# Editing a nanobody against a Mucorales NUDIX hydrolase domain-like protein

Target, a NUDIX hydrolase domain-like protein from Mucorales: EYGLTAREGRANNTVDENGIRQVAGCLPIDPINHRFLLITSTSDKNVWVIPKGGWEQDETVRQAAMRETWEEAGVKGPLTRHIGTFVEKAREGGIRAHHWIYEMEIREVAQRFPEEHKRERRW

Starting nanobody: EVQLQASGGGLVQAGGSLRLSCAASRSLFDFAQLGWYRQAPGKQRELVASIFLGIAIVYPDSVKGRFAISRDNAENTVYLQMNSLKPEDTAVYYCNTVDFSNRPFWGQGTQVTVSS

In silico complex, binder last:
Amino acid sequence: EYGLTAREGRANNTVDENGIRQVAGCLPIDPINHRFLLITSTSDKNVWVIPKGGWEQDETVRQAAMRETWEEAGVKGPLTRHIGTFVEKAREGGIRAHHWIYEMEIREVAQRFPEEHKRERRW
Amino acid sequence: EVQLQASGGGLVQAGGSLRLSCAASRSLFDFAQLGWYRQAPGKQRELVASIFLGIAIVYPDSVKGRFAISRDNAENTVYLQMNSLKPEDTAVYYCNTVDFSNRPFWGQGTQVTVSS
Repeated sequence: EYGLTAREGRANNTVDENGIRQVAGCLPIDPINHRFLLITSTSDKNVWVIPKGGWEQDETVRQAAMRETWEEAGVKGPLTRHIGTFVEKAREGGIRAHHWIYEMEIREVAQRFPEEHKRERRW
Repeated sequence: EVQLQASGGGLVQAGGSLRLSCAASRSLFDFAQLGWYRQAPGKQRELVASIFLGIAIVYPDSVKGRFAISRDNAENTVYLQMNSLKPEDTAVYYCNTVDFSNRPFWGQGTQVTVSS
């Protein structure tokens, strides 16, 4: 279910049993050319990042990873493995969020996508 | 708070090699991205090498095949091995990390000068 409109806001973000925010995303891979697709940061265009964002309560973590990758990078494909779940630490200590990052095999690269005006794609 | 301490720069003849080191004050697993940038006088800062999630490595064409980024998780240190150096590689080299909130952190620069 992929539209051209990004879902916005954090009101529906999933938290775990300890109240820790959950984030999902992908490292999108071109398996033919052995390249990775990255996107520019919205806050600093010289910084390249992977697509990721909040895991919303109405979806699975894998669905969130795929949705965020579609919204931010305009690519689709199956998730080939769970690369890892990474910890974002708060400044005072403790955990601010968990980041669930999957490897995605790119099968489709769209010409138009939800955040195309905010992001540039980089191979 | 993150502190990055870069070292290993210096003067080297063309064709030579240098290895830069960047020690981080926190575990490298705290960061989604680790990288090196460089800036020559009068030019824009440019990416030289980056590691994403410890597995995806990116190099621009200008250094591909000559430079290698690596890391030592036990020592919280990122390395840049620079081979076949050219005078146009002369620049201040900066290490950089990006945490999972997409906040960048920059180290002090280390000067690399390649003489002909």

The site spanned several strands and neighboring loops. Target L27, F36, L38, I50, I83, F86 and I101 formed a hydrophobic surface under the binder's CDR2. Binder F100, in CDR3, rested on target F86, E88 and H99. In CDR1, binder Q33 hydrogen-bonded to the backbone of target W48, and binder D30 formed a salt bridge with target K89.

All structures and binding outcomes here were computed, not measured. Numbering runs sequentially along each chain, without an antibody scheme. Edits always refer to the binder, and the parent is the best design at that point.

1. L53M+A56F was predicted to bind better than the starting design and became the parent. Methionine kept leucine's contacts with target I50, F86 and I101, while phenylalanine reached target L27 and I83, where alanine had touched target F36. Binder Y37 and W106 also gained hydrogen bonds, to the target's W48 backbone and D44 respectively. Fuller coverage of the hydrophobic strands probably helped, though neither edit was tested alone.

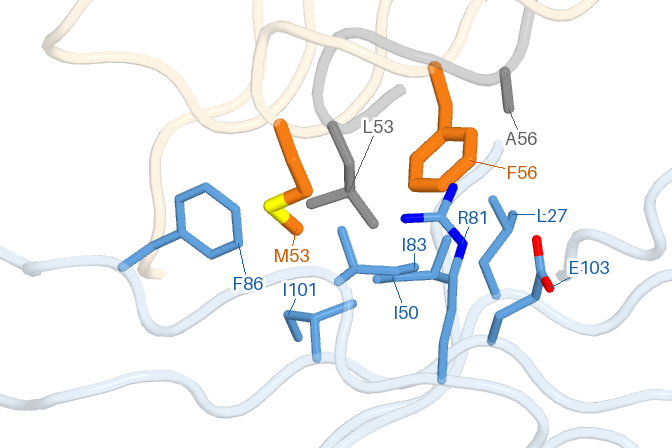
L53M+A56F near target L27, I50, I83, F86 and I101, with old side chains gray, new ones orange and target residues blue. These views use one predicted model apiece and draw its polar contacts as dashes; only those that persist from model to model count as bonds in the text.

2. Versus the parent, Q33D+F100L+S101Q was predicted to be the weaker binder. It could not be placed reliably, so its contacts were unknown. The edits put at risk the hydrogen bonds from binder Q33 to target W48 and from binder S101 to target E88, along with the aromatic packing of binder F100.

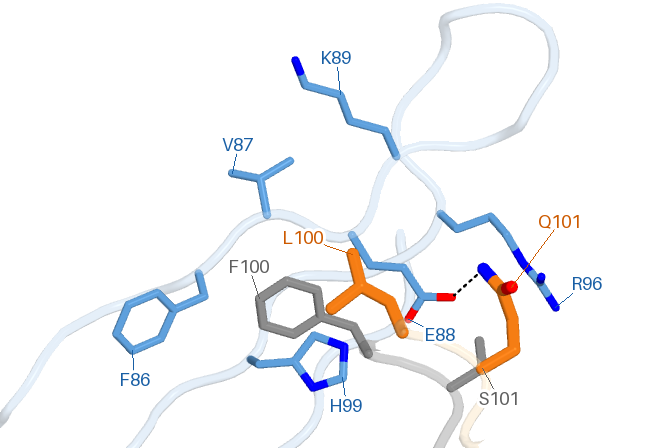
F100L+S101Q near target F86, E88, R96 and H99.

3. When F52S+N102Q was modeled, the complex was destabilized. Serine gave up phenylalanine's packing against target L38 and I50, while glutamine made a backbone hydrogen bond to target S43. The lost hydrophobic contact may have outweighed that gain.

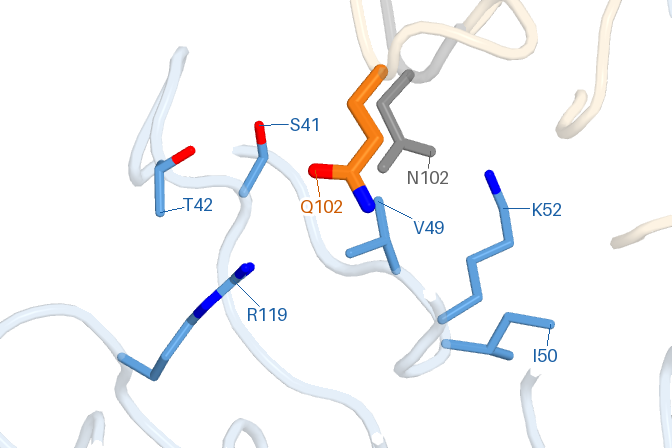
N102Q near target S41, V49, K52 and R119.

4. With V58T+F100Y+P104R, the target was expected to be held far more weakly. No dependable binding geometry emerged. In the parent, binder V58 lay on target F36, binder F100 on target F86, E88 and H99, and binder P104 on target D44 and V47. Each edit added polarity at a packing position, which may have been costly to bury.

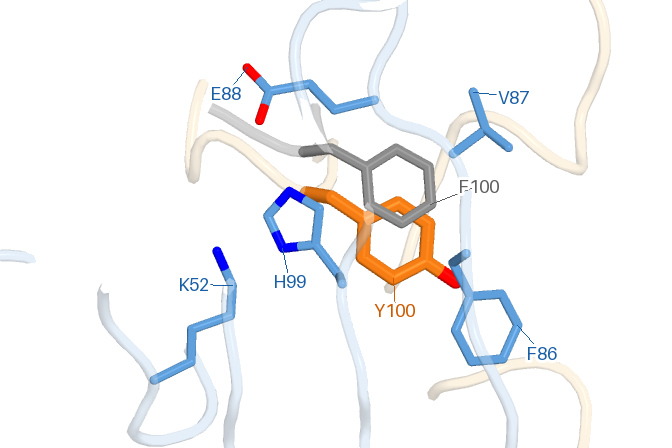
F100Y near target K52, F86, E88 and H99.

5. F56G+I57V+V98L was flagged for a large predicted loss of affinity. The model settled on no clear arrangement. Binder I57 and V98 had only grazed the target, so removing the ring that covered target L27 and I83 seemed the likeliest cause.

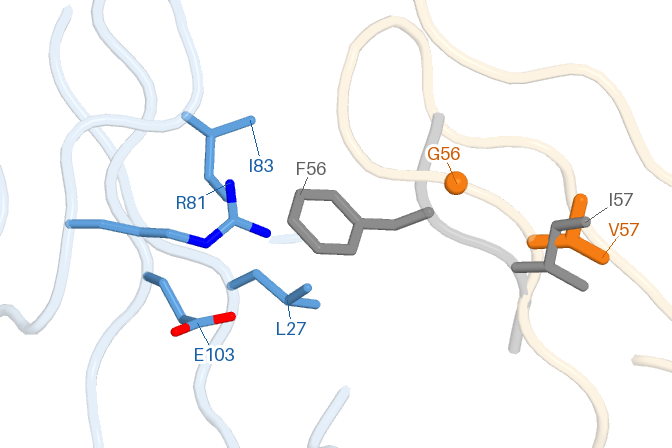
F56G+I57V near target L27, R81, I83 and E103.

6. Incorporating V98L+F100N was predicted to reduce affinity. Its placement was also uncertain. A small, polar asparagine would be a poor substitute for a ring lying against target F86, E88 and H99, although V98L could have contributed too.

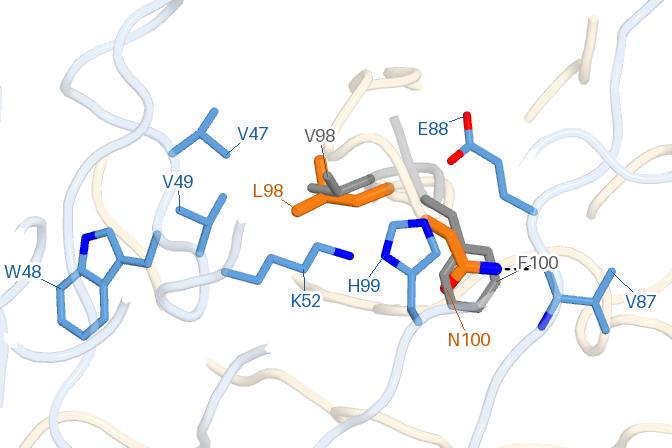
V98L+F100N near target V47, V49, K52, E88 and H99.

7. N96V+N102D bound far better in the model and became the parent. Binder N102 had merely brushed the target, whereas aspartate formed a salt bridge with target K52, packed against target V49 and made a backbone hydrogen bond to target S41. Binder V96 made no lasting target contact. Charge pairing with the lysine was the natural explanation, but an effect of valine within the nanobody could not be excluded.

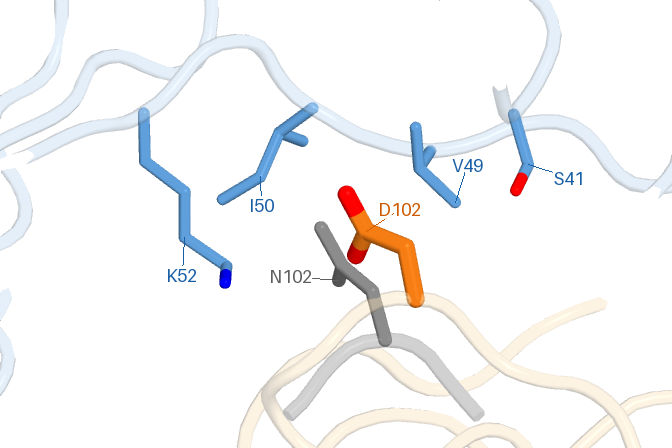
N102D near target S41, V49, I50 and K52.

8. Against this new parent, I55P+F56Y was computed to be the weaker binder. Tyrosine kept target L27, added target F36 and I83, and hydrogen-bonded to target E103. Proline, however, lost isoleucine's contacts with target I83 and F86. Its constrained backbone may have suited the CDR2 turn badly enough to outweigh those additions.

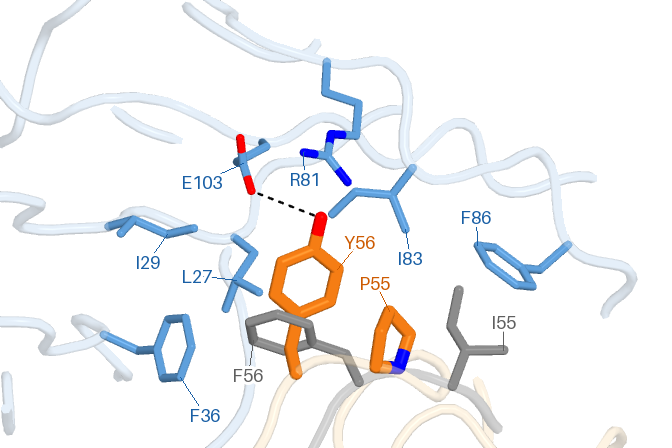
I55P+F56Y near target L27, F36, I83, F86 and E103.

9. When Q33W+I55H+D102W was modeled, the complex was strongly destabilized. There was no trustworthy structure to inspect. Tryptophan could not reproduce the salt bridge to target K52, and the bulky indoles may have crowded the target loop around W48 and V49.

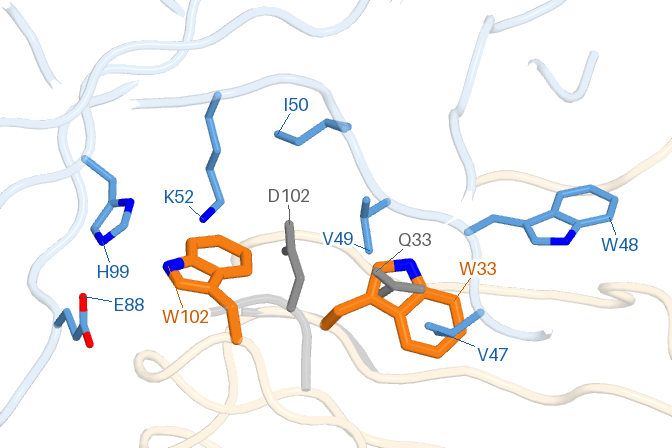
Q33W+D102W, with the variant laid onto the parent's pose, near target W48, V49 and K52.

10. With I55Q+P104K, the predicted hold on the target was far weaker. The nanobody shifted: glutamine met target F36 instead of I83 and F86, and lysine lost proline's contacts with target D44 and V47. Binder F56 found new partners, but binder Y37 let go of target V47 and W48. Either edit might have unseated the framework from that loop.

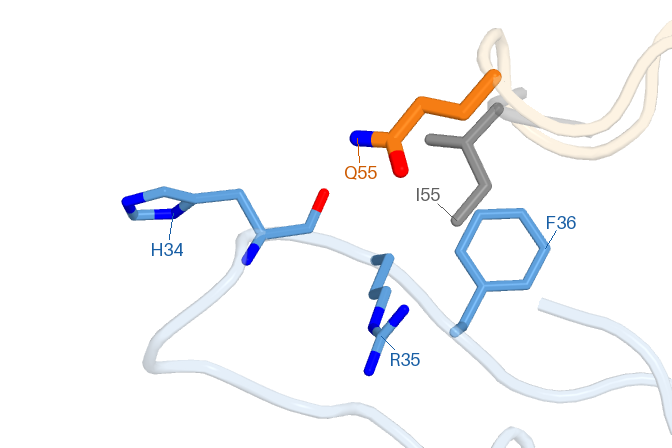
I55Q, with the parent laid onto the new pose, near target H34, R35 and F36.

11. F52D+F56H+F100Y carried a large predicted affinity loss. Its position on the target was unresolved. Aspartate put a charge where phenylalanine had met target L38, V49 and I50, and histidine brought polarity to the contact with target L27. Both were plausible mismatches, and the tyrosine's share was unknown.

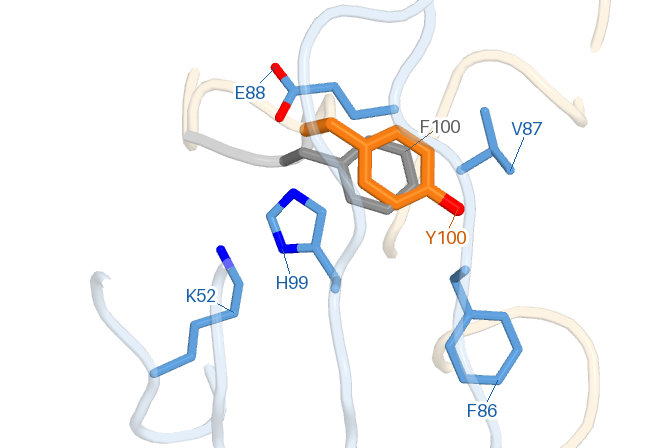
F100Y, with the variant laid onto the parent's pose, near target K52, F86, E88 and H99.

12. Incorporating D102L+P104I was expected to reduce affinity sharply. Leucine still touched target K52, but without the salt bridge or the backbone hydrogen bond to target S41. Isoleucine kept target V47 and lost target D44. Gains elsewhere, including a hydrogen bond from binder S101 to target E88, apparently could not compensate.

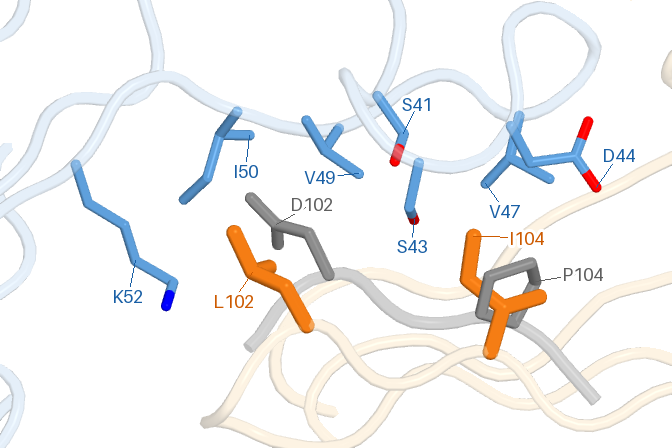
D102L+P104I near target S41, D44, V47 and K52.

13. F52L+I55G+I57K was predicted to bind better and became the parent. Leucine kept target L38 but lost V49 and I50, glycine gave up target I83 and F86, and lysine, like isoleucine before it, only skimmed target F36. Those local changes did not explain the improvement. Smaller side chains may have let their neighbors settle, since binder M53 gained target I50 and K52, and binder Q33 gained target V49.

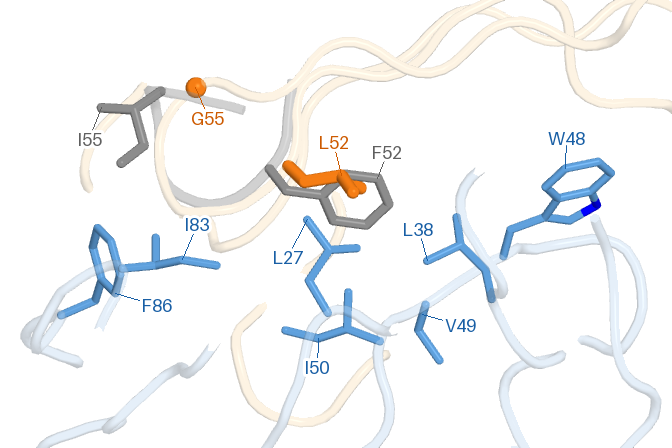
F52L+I55G near target L38, V49, I50, I83 and F86.

14. Versus the parent, G54F+D102E was modeled as a far weaker binder. The new ring reached target L27, I83, F86 and I101, but binder L52, M53 and F56 lost target L38, I50 and I83 respectively. The longer glutamate paired with target R119 instead of K52 and approached the like charge of target E72. Either crowding in CDR2 or the displaced acid could have been responsible.

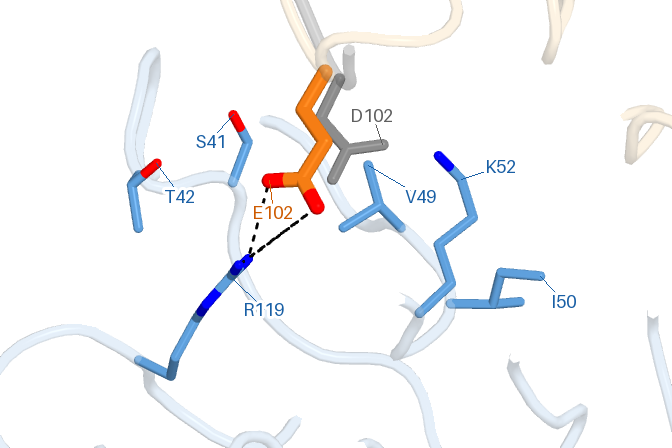
D102E near target S41, V49, K52 and R119.

15. Modeling D30E+V98F+R103K gave a less stable complex. Glutamate lost the salt bridge to target K89, and lysine found no stable partner. Phenylalanine packed against target V47, while binder D102 lost its bonds to target S41 and K52. The added bulk may have nudged CDR3 out of position.

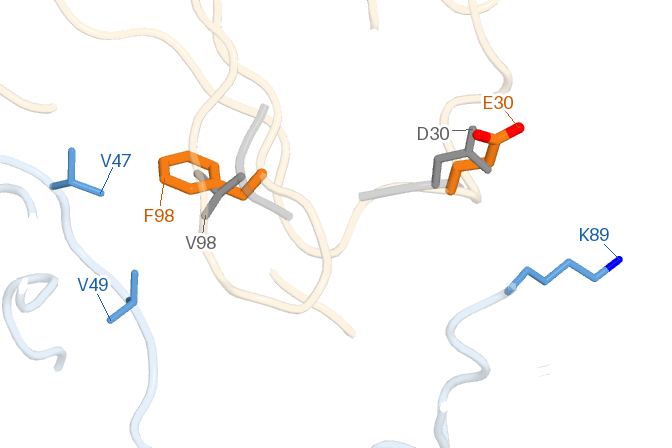
D30E+V98F near target V47, V49 and K89.

16. With Q33N+M53L, the target was expected to be held about as tightly, and the parent was retained. Asparagine preserved the hydrogen bond to the target W48 backbone but lost target V49. Leucine kept target F86 and I101 while losing I50 and K52, and binder V58 gained target W48. The preserved amide and hydrophobic character seemed sufficient.

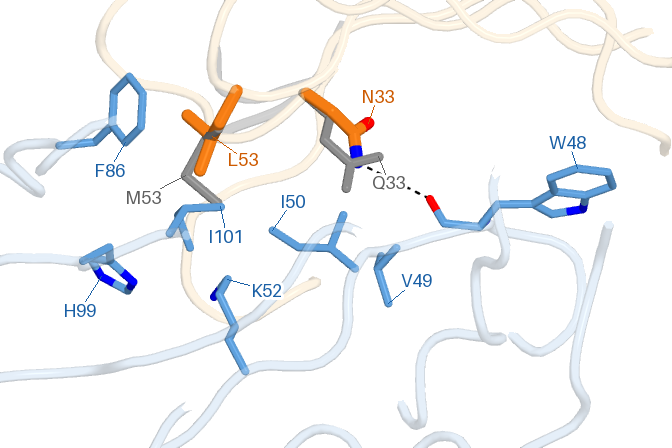
Q33N+M53L near target W48, V49, I50, F86 and I101.

17. G54Y+F100L was flagged for a large loss in computed affinity. Leucine retained phenylalanine's contacts with target K52, E88 and H99. Tyrosine spread over target I50, I83, F86 and I101, while binder L52 and M53 again lost target L38 and I50. The resemblance to variant 14 suggested that a ring at binder position 54 displaced its neighbors, though the leucine may also have hurt.

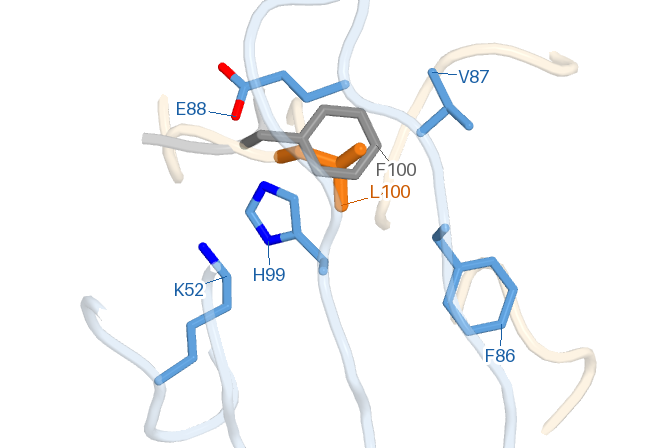
F100L near target K52, F86, E88 and H99.

18. Incorporating Q33F+R103T was predicted to cut affinity greatly. Phenylalanine could not supply glutamine's hydrogen bond to the target W48 backbone, and binder Y37 lost its own bond there too. Binder R103 had scarcely reached target S43, and threonine made no regular contact, so disruption at the target's W48 loop was the likelier cause.

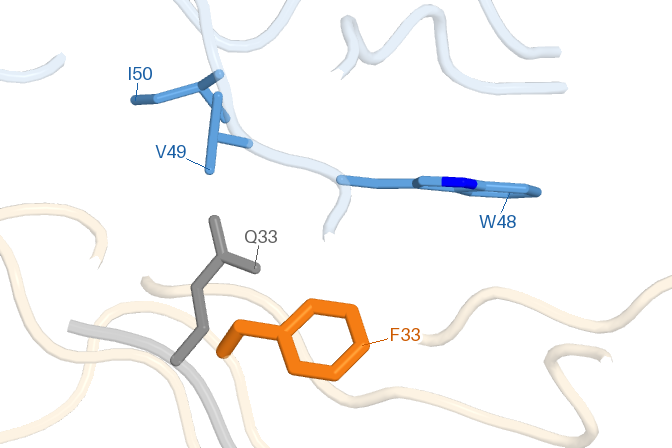
Q33F near target W48, V49 and I50.

19. L52F+M53L bound worse in the model. Phenylalanine regained target V49 and I50, but leucine held only target F86, and binder Q33 and F56 lost target V49 and F36 respectively. Since M53L had been tolerated in variant 16, the larger ring, alone or together with leucine, probably fitted this version of CDR2 less well.

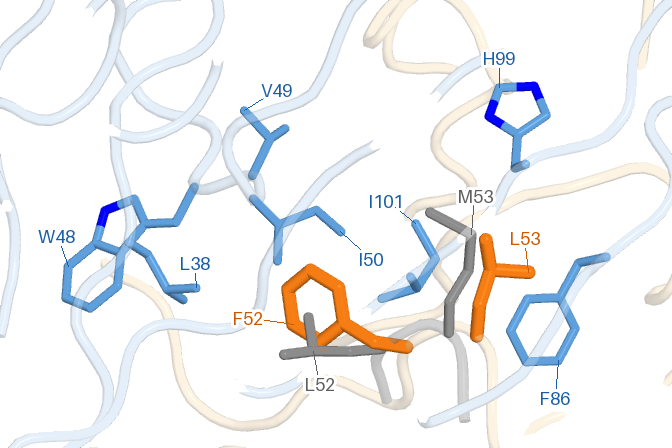
L52F+M53L near target L38, V49, I50, F86 and I101.

The best design was variant 13, which carried F52L+L53M+I55G+A56F+I57K+N96V+N102D relative to the start. It was predicted to bind far better than the starting nanobody, and its interface was modeled with confidence.

Final nanobody: EVQLQASGGGLVQAGGSLRLSCAASRSLFDFAQLGWYRQAPGKQRELVASILMGGFKVYPDSVKGRFAISRDNAENTVYLQMNSLKPEDTAVYYCVTVDFSDRPFWGQGTQVTVSS

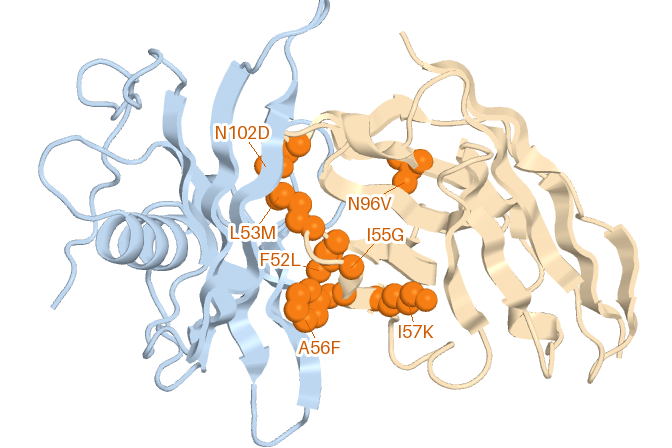
The whole final complex, with the target pale blue, the binder pale orange and side chains that differ from the start as orange spheres.

Because edits always came in groups, the preferences at single positions remained inferences. Across the target's strands, the predictions favored a hydrophobic but uncrowded CDR2: leucine at 52 against target L38, methionine or in some settings leucine at 53 against target F86 and I101, phenylalanine at 56 over target L27, F36 and I83, and valine at 58 beside target F36 and L38. Glycine suited binder position 54 and was accepted at 55.

Around that patch, they favored well-placed polar groups: aspartates at binder 102 and 30 for target K52 and K89, an amide at binder 33 and tyrosine at 37 for the target W48 backbone, and binder W106 for target D44. Binder F100 against target E88 and H99, and binder P104 against target D44 and V47, rounded out the packing.

The predictions went against variants that put polar residues at binder 52, rings at 33 or 54, or replacements at D102, F100 or P104. Extra contacts often accompanied weaker predicted binding when neighboring residues lost theirs.